User: The target is bacterial adenylyl-sulfate kinase: MENGKLDRGFTLWFTGLSGAGKTTIAEIVEKELRRRIGSVEVLDGDIVRTNLSKGLGFSREDRDTNVLRIGFVANILTRNGVGVIVSAISPFKEVRDQVRHQIGEDFVEIFVDAPVEVCAERDVKGLYKKAYSGEIPQFTGVSDPYEPPTAPELHIKTNQEEPRESAARVVALLEEKGYLEPVEELNRA

The starting minibinder is: PTYESISIEEFLLDAWNLLRSMILFRIREKRAAAGGHDGPAARDWKRLYRRLEALVEAFIAKARQ

Predicted complex (target, then binder):
């Protein structure tokens, strides 16, 4: 059975600092997408580390290789009609842009932006405390750089909006791009 | 020769292992939701499985020639 030309996957790529809100927003978006489309997959850092990060350490080259590996898997899924969600710091712009080029117009970059000071205050896992003390070396936003995207499809400032508002903006973007049919306004909240 | 680089073949197999485990989970999930039968969703995931398996096998076969 051949799929029609209306089968379109996509890659939602959430980039930003640890603690910026990527996972929170991505989880809300994931739940909504699973209600609206049949094939959604999430490539988060834990799944990637367990399955794709073989042989990689923490050098820039290794982190770039990790992003390229995620992008390769995401591209395969996208070309086969799957809605893919990636939630990864992915700190270096050049390699994110390589993934964008490989996936093409179905690559949807979401910059989840919060100042490092805000992320450090949130510090849900205690990682920033350890990074500032030096217990954890090579920590993005503290001892290692993060390079913001210059042309993301959506720029979310999480210190200025609630997670559900941000998720709604992502969903609306997917509707605008034709990946989701717009829902009739049923909620009279 | 250098070091710890993995070959493109090793990477493709690692990627396939991830994809396979994800797809098999979704097939099982969709079968459970449909009372143990293959509904449309499970059949779609099975079709994806077969496409990707064939793609990986073809790539490895070409790389060995």
């Amino acid at each position: 059975m051949e799929n029609g030309k209306l089968d379109r996957g996509f890659t939602l790529w959430f980039t930003g600092l640890s603690g910026a809100g990527k996972t929170t927003i991505a989880e809300i978006v994931e739940k909504e997408l699973r209600r609206r489309i049949g094939s959604v997959e999430v490539l988060d850092g834990d799944i990637v580390r367990t399955n794709l990060s073989k042989g990689l350490g923490f050098s820039r080259e290794d982190r770039d290789t990790n992003v390229l590996r995620i992008g390769f898997v995401a591209n395969i899924l996208t070309r086969n009609g799957v809605g893919v969600i990636v939630s990864a710091i992915s700190p270096f712009k050049e390699v994110r842009d390589q993934v964008r080029h490989q996936i093409g117009e179905d690559f949807v970059e979401i910059f989840v932006d919060a100042p490092v000071e805000v992320c450090a205050e949130r510090d849900v896992k205690g990682l920033y405390k350890k990074a500032y003390s030096g217990e954890i070396p090579q920590f993005t936003g503290v001892s290692d750089p993060y390079e913001p995207p210059t042309a993301p499809e959506l720029h979310i400032k999480t210190n200025q909006e609630e997670p559900r508002e941000s998720a709604a903006r992502v969903v609306a973007l997917l509707e605008e791009k034709g990946y989701l049919e717009p829902v009739e306004e049923l909620n009279r909240a | 020769p250098t070091y710890e680089s993995i070959s493109i073949e090793e990477f493709l197999l690692d990627a396939w292992n991830l994809l396979r485990s994800m797809i098999l989970f979704r097939i099982r999930e969709k079968r459970a939701a449909a009372g143990g039968h293959d509904g449309p969703a499970a059949r779609d995931w099975k079709r994806l499985y077969r496409r990707l398996e064939a793609l990986v096998e073809a790539f490895i076969a070409k790389a060995r020639q």

Advisor: Every structure and binding outcome here is predicted rather than measured.

User: The first design swaps F11→E, L12→F and M22→F in the binder's first helix. F11 rests against target R69 and F72, L12 against F72, and M22 against E41 and L43. What happens?

Advisor: Computed binding goes down, so the start remains the reference, our running best. No reliable pose emerges. Replacing a ring with a charge beside target F72 may be costly, but the three swaps cannot be separated.

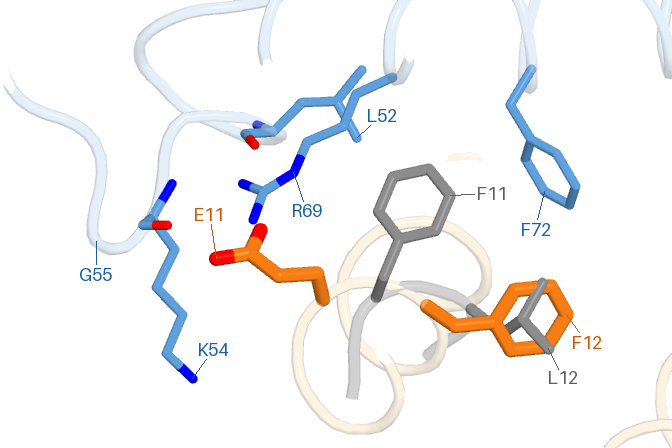
F11→E and L12→F overlaid on the reference pose near target R69 and F72, with old side chains gray, new ones orange and target residues blue. Dashes in these pictures mark polar contacts in a single prediction; the text goes by what most predictions agree on, which may be fewer bonds.

User: What about L18→F, L19→F and L52→Q? Binder L18 touches target I47, N51 and L52, and L19 touches V73, I76 and L77. The binder's own L52, in its second helix, meets target I76.

Advisor: This lowers computed binding, and the reference stays. The binder cannot be placed with confidence. The rings may crowd spaces that fit leucine, or glutamine may be too polar for target I76.

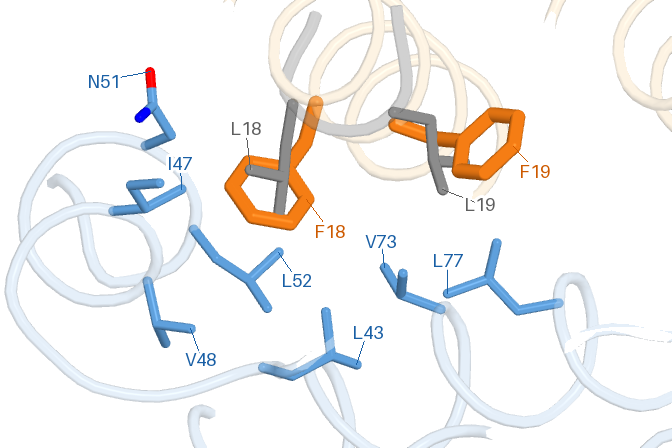
L18→F and L19→F among target I47, N51, L52, V73 and L77.

User: And L52→K alone, changing that same leucine against target I76?

Advisor: Computed binding falls, so lysine is not kept. There is no dependable pose to inspect, but a long, charged side chain is plausibly a poor partner for a hydrophobic isoleucine.

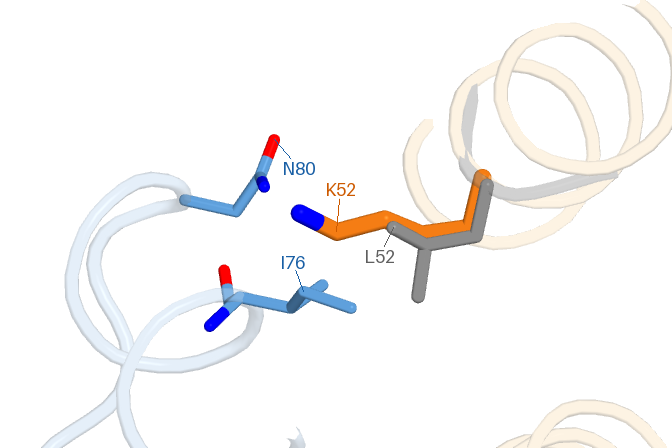
L52→K overlaid on the reference pose beside target I76 and N80.

User: How does L52→V fare at that contact with target I76?

Advisor: Computed binding goes up sharply, making this the reference. Valine still touches I76, while the pose shifts so that binder L55 also reaches I76 and binder F59 meets target F72. A shorter hydrophobic side chain probably lets more of the second helix settle against the target.

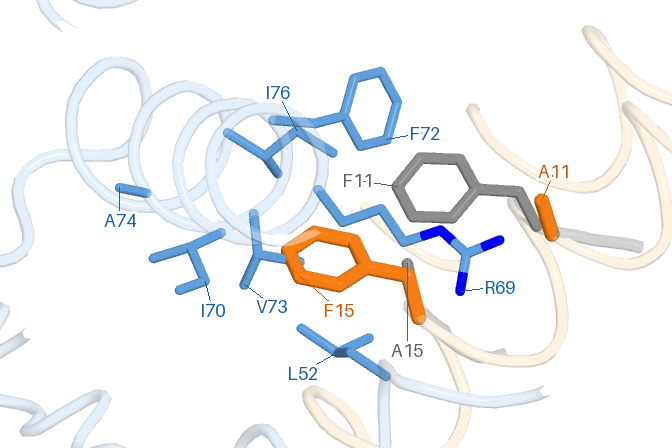
A15→F and F11→A overlaid on the reference pose.



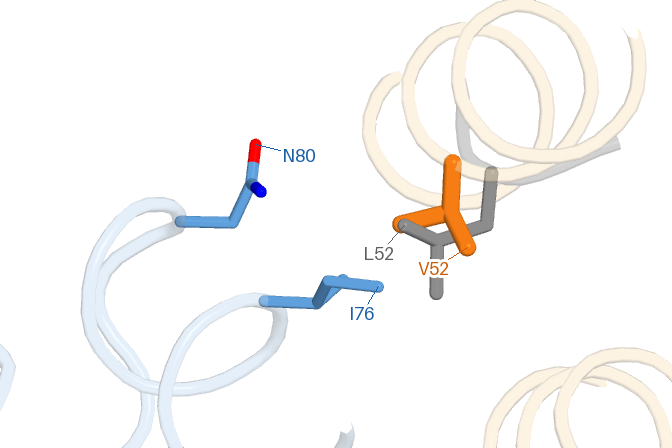
L52→V beside target I76 and N80.

User: Stepping back to the design just before L52→V, how do F11→A and A15→F compare with the start? Binder F11 lies against target R69 and F72, and A15 against F72.

Advisor: They bring computed binding down, and neither is carried forward. The pose is uncertain. Position 11 may need its ring, or position 15 may lack room for one.

User: Returning to the valine reference, next come D14→M in the first helix and L55→D in the second. Binder D14 forms a salt bridge with target K54, and L55 touches target I76.

Advisor: There is a large rise in computed binding, and both swaps enter the reference. M14 trades the salt bridge for packing against target N51, L52 and R69. D55 lies against target R79, forms a salt bridge with it and hydrogen-bonds to N80. Nearby, binder L48 gains target V82, V52 gains N80, and binder R51 moves its hydrogen bond to the backbone of N80. Each new side chain seems to match its surroundings, though their shares of the gain are unknown.

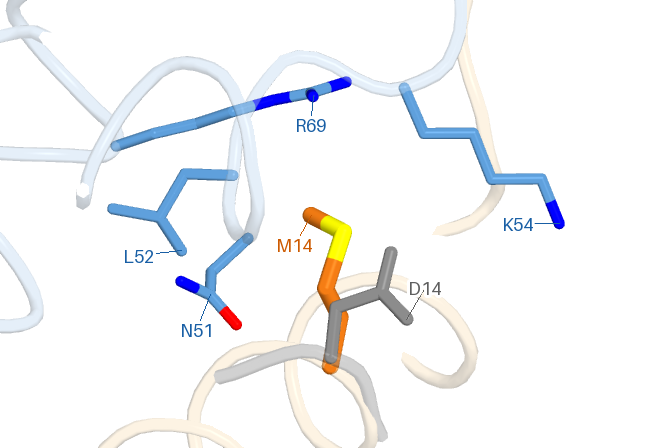
D14→M near target N51, L52, K54 and R69.

User: What follows from L18→M with L48→F? Binder L18 now contacts target I47, N51, L52 and V73, while L48, in the second helix, contacts N80 and V82.

Advisor: Computed binding drops steeply, and the reference holds. M18 keeps the other neighbours but loses V73, while F48 adds target L77. Binder M14 and D55 lose their packing against target R69 and R79, respectively. Binder R51 leaves the backbone of N80 for its side chain, and S5 gains a hydrogen bond to the backbone of target G55. The altered shapes may unsettle the wider fit, but neither swap can be blamed alone.

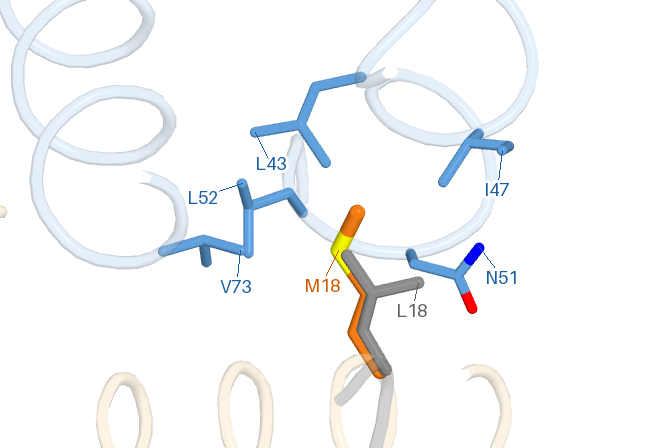
L18→M among target I47, N51, L52 and V73.

User: Consider S7→L, L48→I and F59→E. Binder S7, in the N-terminal loop, has no lasting contact. L48 touches target N80 and V82, and F59, in the second helix, touches F72 and I76.

Advisor: Computed binding goes up, and all three are carried forward. L7 reaches target F72, I48 keeps only V82, and E59 keeps only F72. Binder P1 now rests on target D64 and L68, with a backbone hydrogen bond to Q98. Some contacts disappear: binder M14 and D55 stop packing against target R69 and R79, and R51 loses its bond to the backbone of N80. Anchoring the loop may outweigh those losses, although no swap is isolated.

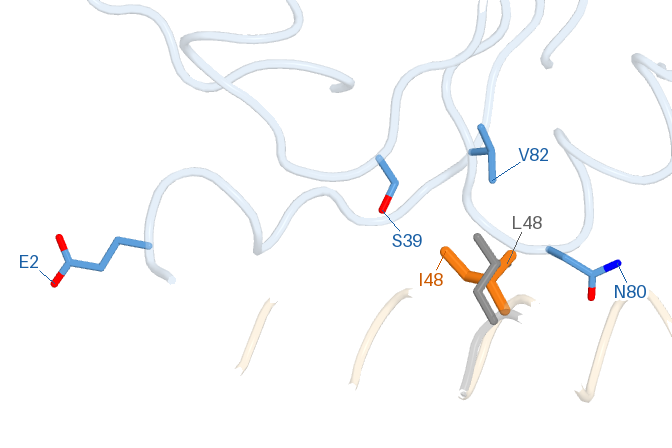
L48→I near target S39, N80 and V82.

User: What about M22→L and K62→R? Binder M22 sits against target E41 and L43, while K62, in the second helix, has no regular partner.

Advisor: Computed binding is about level, so the reference is unchanged. L22 keeps E41 but loses L43, and R62 finds no stable contact. Reaching target L43 from this position appears dispensable.

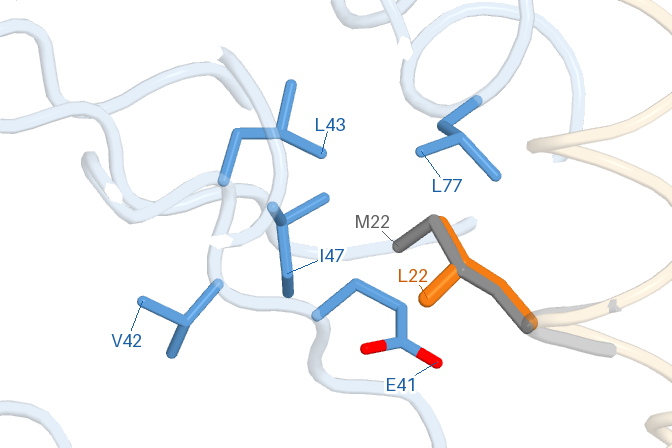
M22→L near target E41 and L43.

User: And I48→Y, where the binder's isoleucine touches target V82?

Advisor: It makes little difference to computed binding, and isoleucine stays. Tyrosine retains V82 and adds target S39 and G81. The site seems to have room for a ring, but extra contacts need not bring a predicted gain.

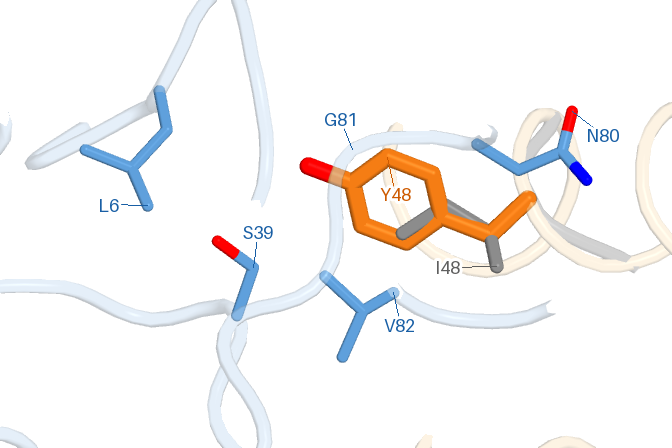
I48→Y beside target S39, G81 and V82.

User: Next are Y3→Q and M22→H. In the binder's loop, Y3 lies against target L68, F72 and Q102, hydrogen-bonds to N75, and bonds to Q98 through its backbone. M22 touches target E41 and L43.

Advisor: Computed binding goes down a long way, and neither swap is kept. Q3 has no steady hold on the target, and binder P1 loses D64, L68 and Q98. H22 replaces packing with a hydrogen bond to target E41. The loop seems to lift away without a hydrophobic anchor at position 3, though histidine may contribute to the decline.

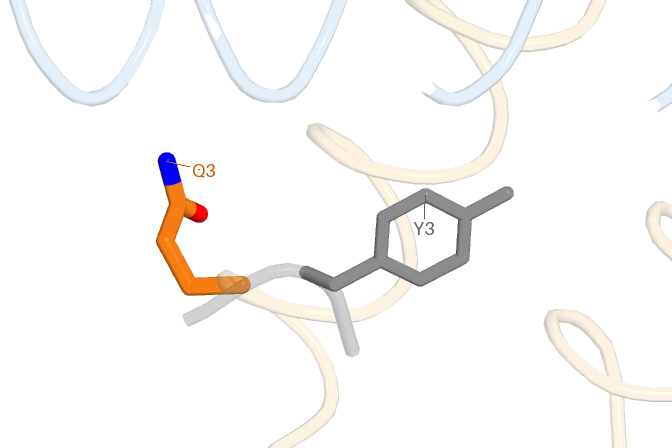
Y3→Q with the old binder overlaid on the new pose and no target residue close enough to draw.

User: How about I6→D, V52→H and E59→Y? Binder I6, in the loop, touches target L68 and R69. V52 touches target I76 and N80, and E59 touches F72.

Advisor: The result is a large fall in computed binding, leaving the reference in place. No trustworthy pose is available. Aspartate may suit target L68 poorly, and histidine may be too bulky or polar where valine fits, but the individual effects are unresolved.

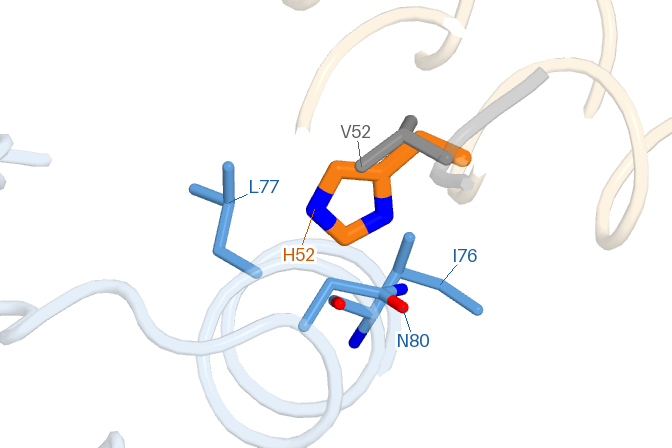
V52→H overlaid on the reference pose near target I76, L77 and N80.

User: What do P1→V, Y3→I and M22→L do? Binder P1 touches target E61, D64 and L68, and Y3 meets L68, F72, N75 and Q102. Both bond to Q98 through their backbones. M22 contacts target E41 and L43.

Advisor: Computed binding hardly moves, so the reference stands. V1 reproduces proline's contacts. I3 loses F72 and N75 but rests against L68, Q98 and Q102 and preserves the backbone bond. L22 again keeps only E41. Other hydrophobic side chains appear able to hold the loop.

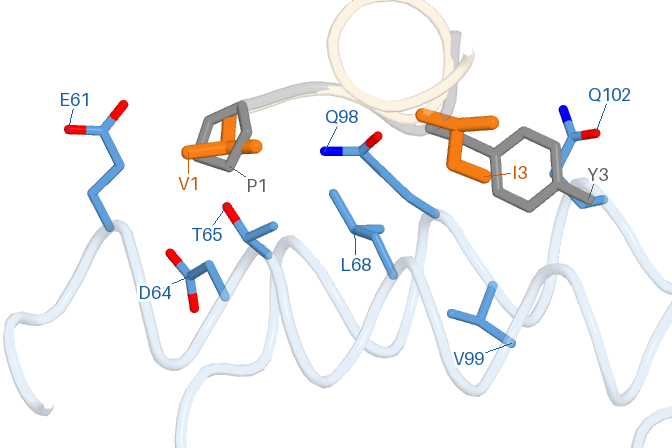
P1→V and Y3→I near target E61, D64, L68, Q98 and Q102.

User: And E53→R with I60→L? Both sit in the binder's second helix without persistent target contacts.

Advisor: Computed binding stays much the same, and neither is adopted. The new residues also make no steady contact, which probably explains why even a charge reversal is tolerated.

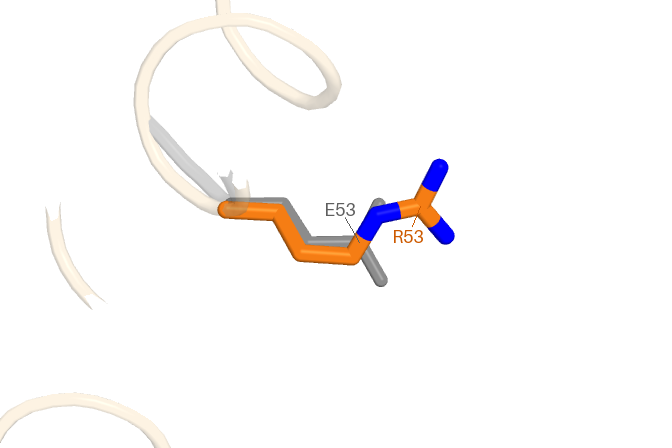
E53→R, with no target residue close enough to draw.

User: What about I8→T, at a binder loop residue with no consistent target partner?

Advisor: There is no appreciable change in computed binding, and the reference keeps isoleucine. Threonine does not engage the target either, suggesting that this loop position need not be hydrophobic.

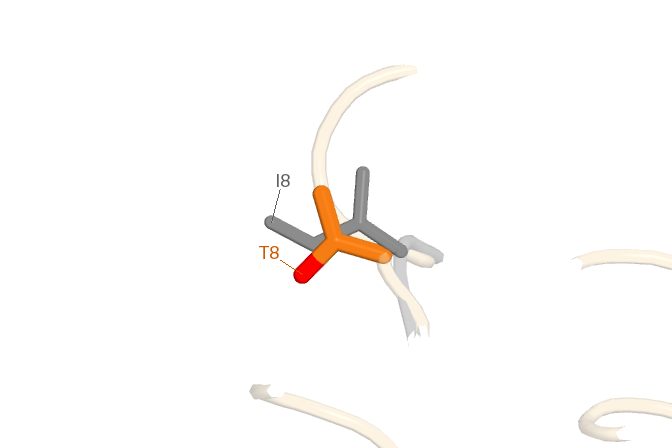
I8→T, with no target residue near enough to show.

User: How does Y3→M fare? The binder's tyrosine rests on target L68, F72 and Q102, with hydrogen bonds to N75 and, through its backbone, Q98.

Advisor: Computed binding holds roughly steady, so tyrosine remains. Methionine preserves everything except the bond to N75. Together with the isoleucine design, this suggests that hydrophobic packing matters more here than the hydroxyl or the aromatic ring.

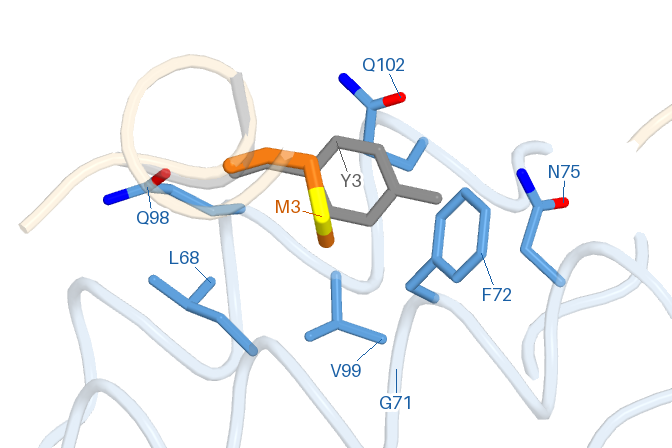
Y3→M among target L68, F72, N75, Q98 and Q102.

User: Which design is best overall?

Advisor: The reference carrying S7→L, D14→M, L48→I, L52→V, L55→D and F59→E. Its computed binding is far above the start's, and its interface is confidently predicted. Its sequence is: PTYESILIEEFLLMAWNLLRSMILFRIREKRAAAGGHDGPAARDWKRIYRRVEADVEAEIAKARQ

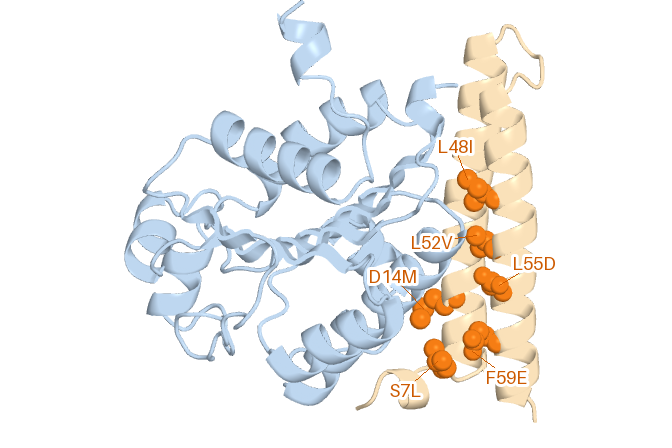
The whole final complex, with the target pale blue, the binder pale orange and side chains that differ from the start as orange spheres.

User: What does this target want from a binder?

Advisor: The predictions favor hydrophobic cover over the target helix bearing L68, F72, V73, I76 and L77. Binder F11, L12, a small A15 and L19 supply it from the first helix, with Y3, I6 and L7 joining from the loop. Position 3 also accepts methionine or isoleucine. Binder M14 and L18 extend the packing to target N51 and L52.

The clearest single preference is a compact hydrophobic residue at binder position 52, where valine beats leucine and lysine does worse. Around this core, the best design pairs opposite charges: binder D55 with target R79, and binder R26 with target E41. Binder position 48 accepts isoleucine or tyrosine, 22 accepts methionine or leucine, and 8, 53, 60 and 62 tolerate the swaps tried.

The predictions argue against long, charged side chains at binder position 52. More tentatively, since these swaps come in combinations, they disfavor polar residues at 3, 6, 11 and 52, added rings at 12, 15, 19 and 22, and replacing L18.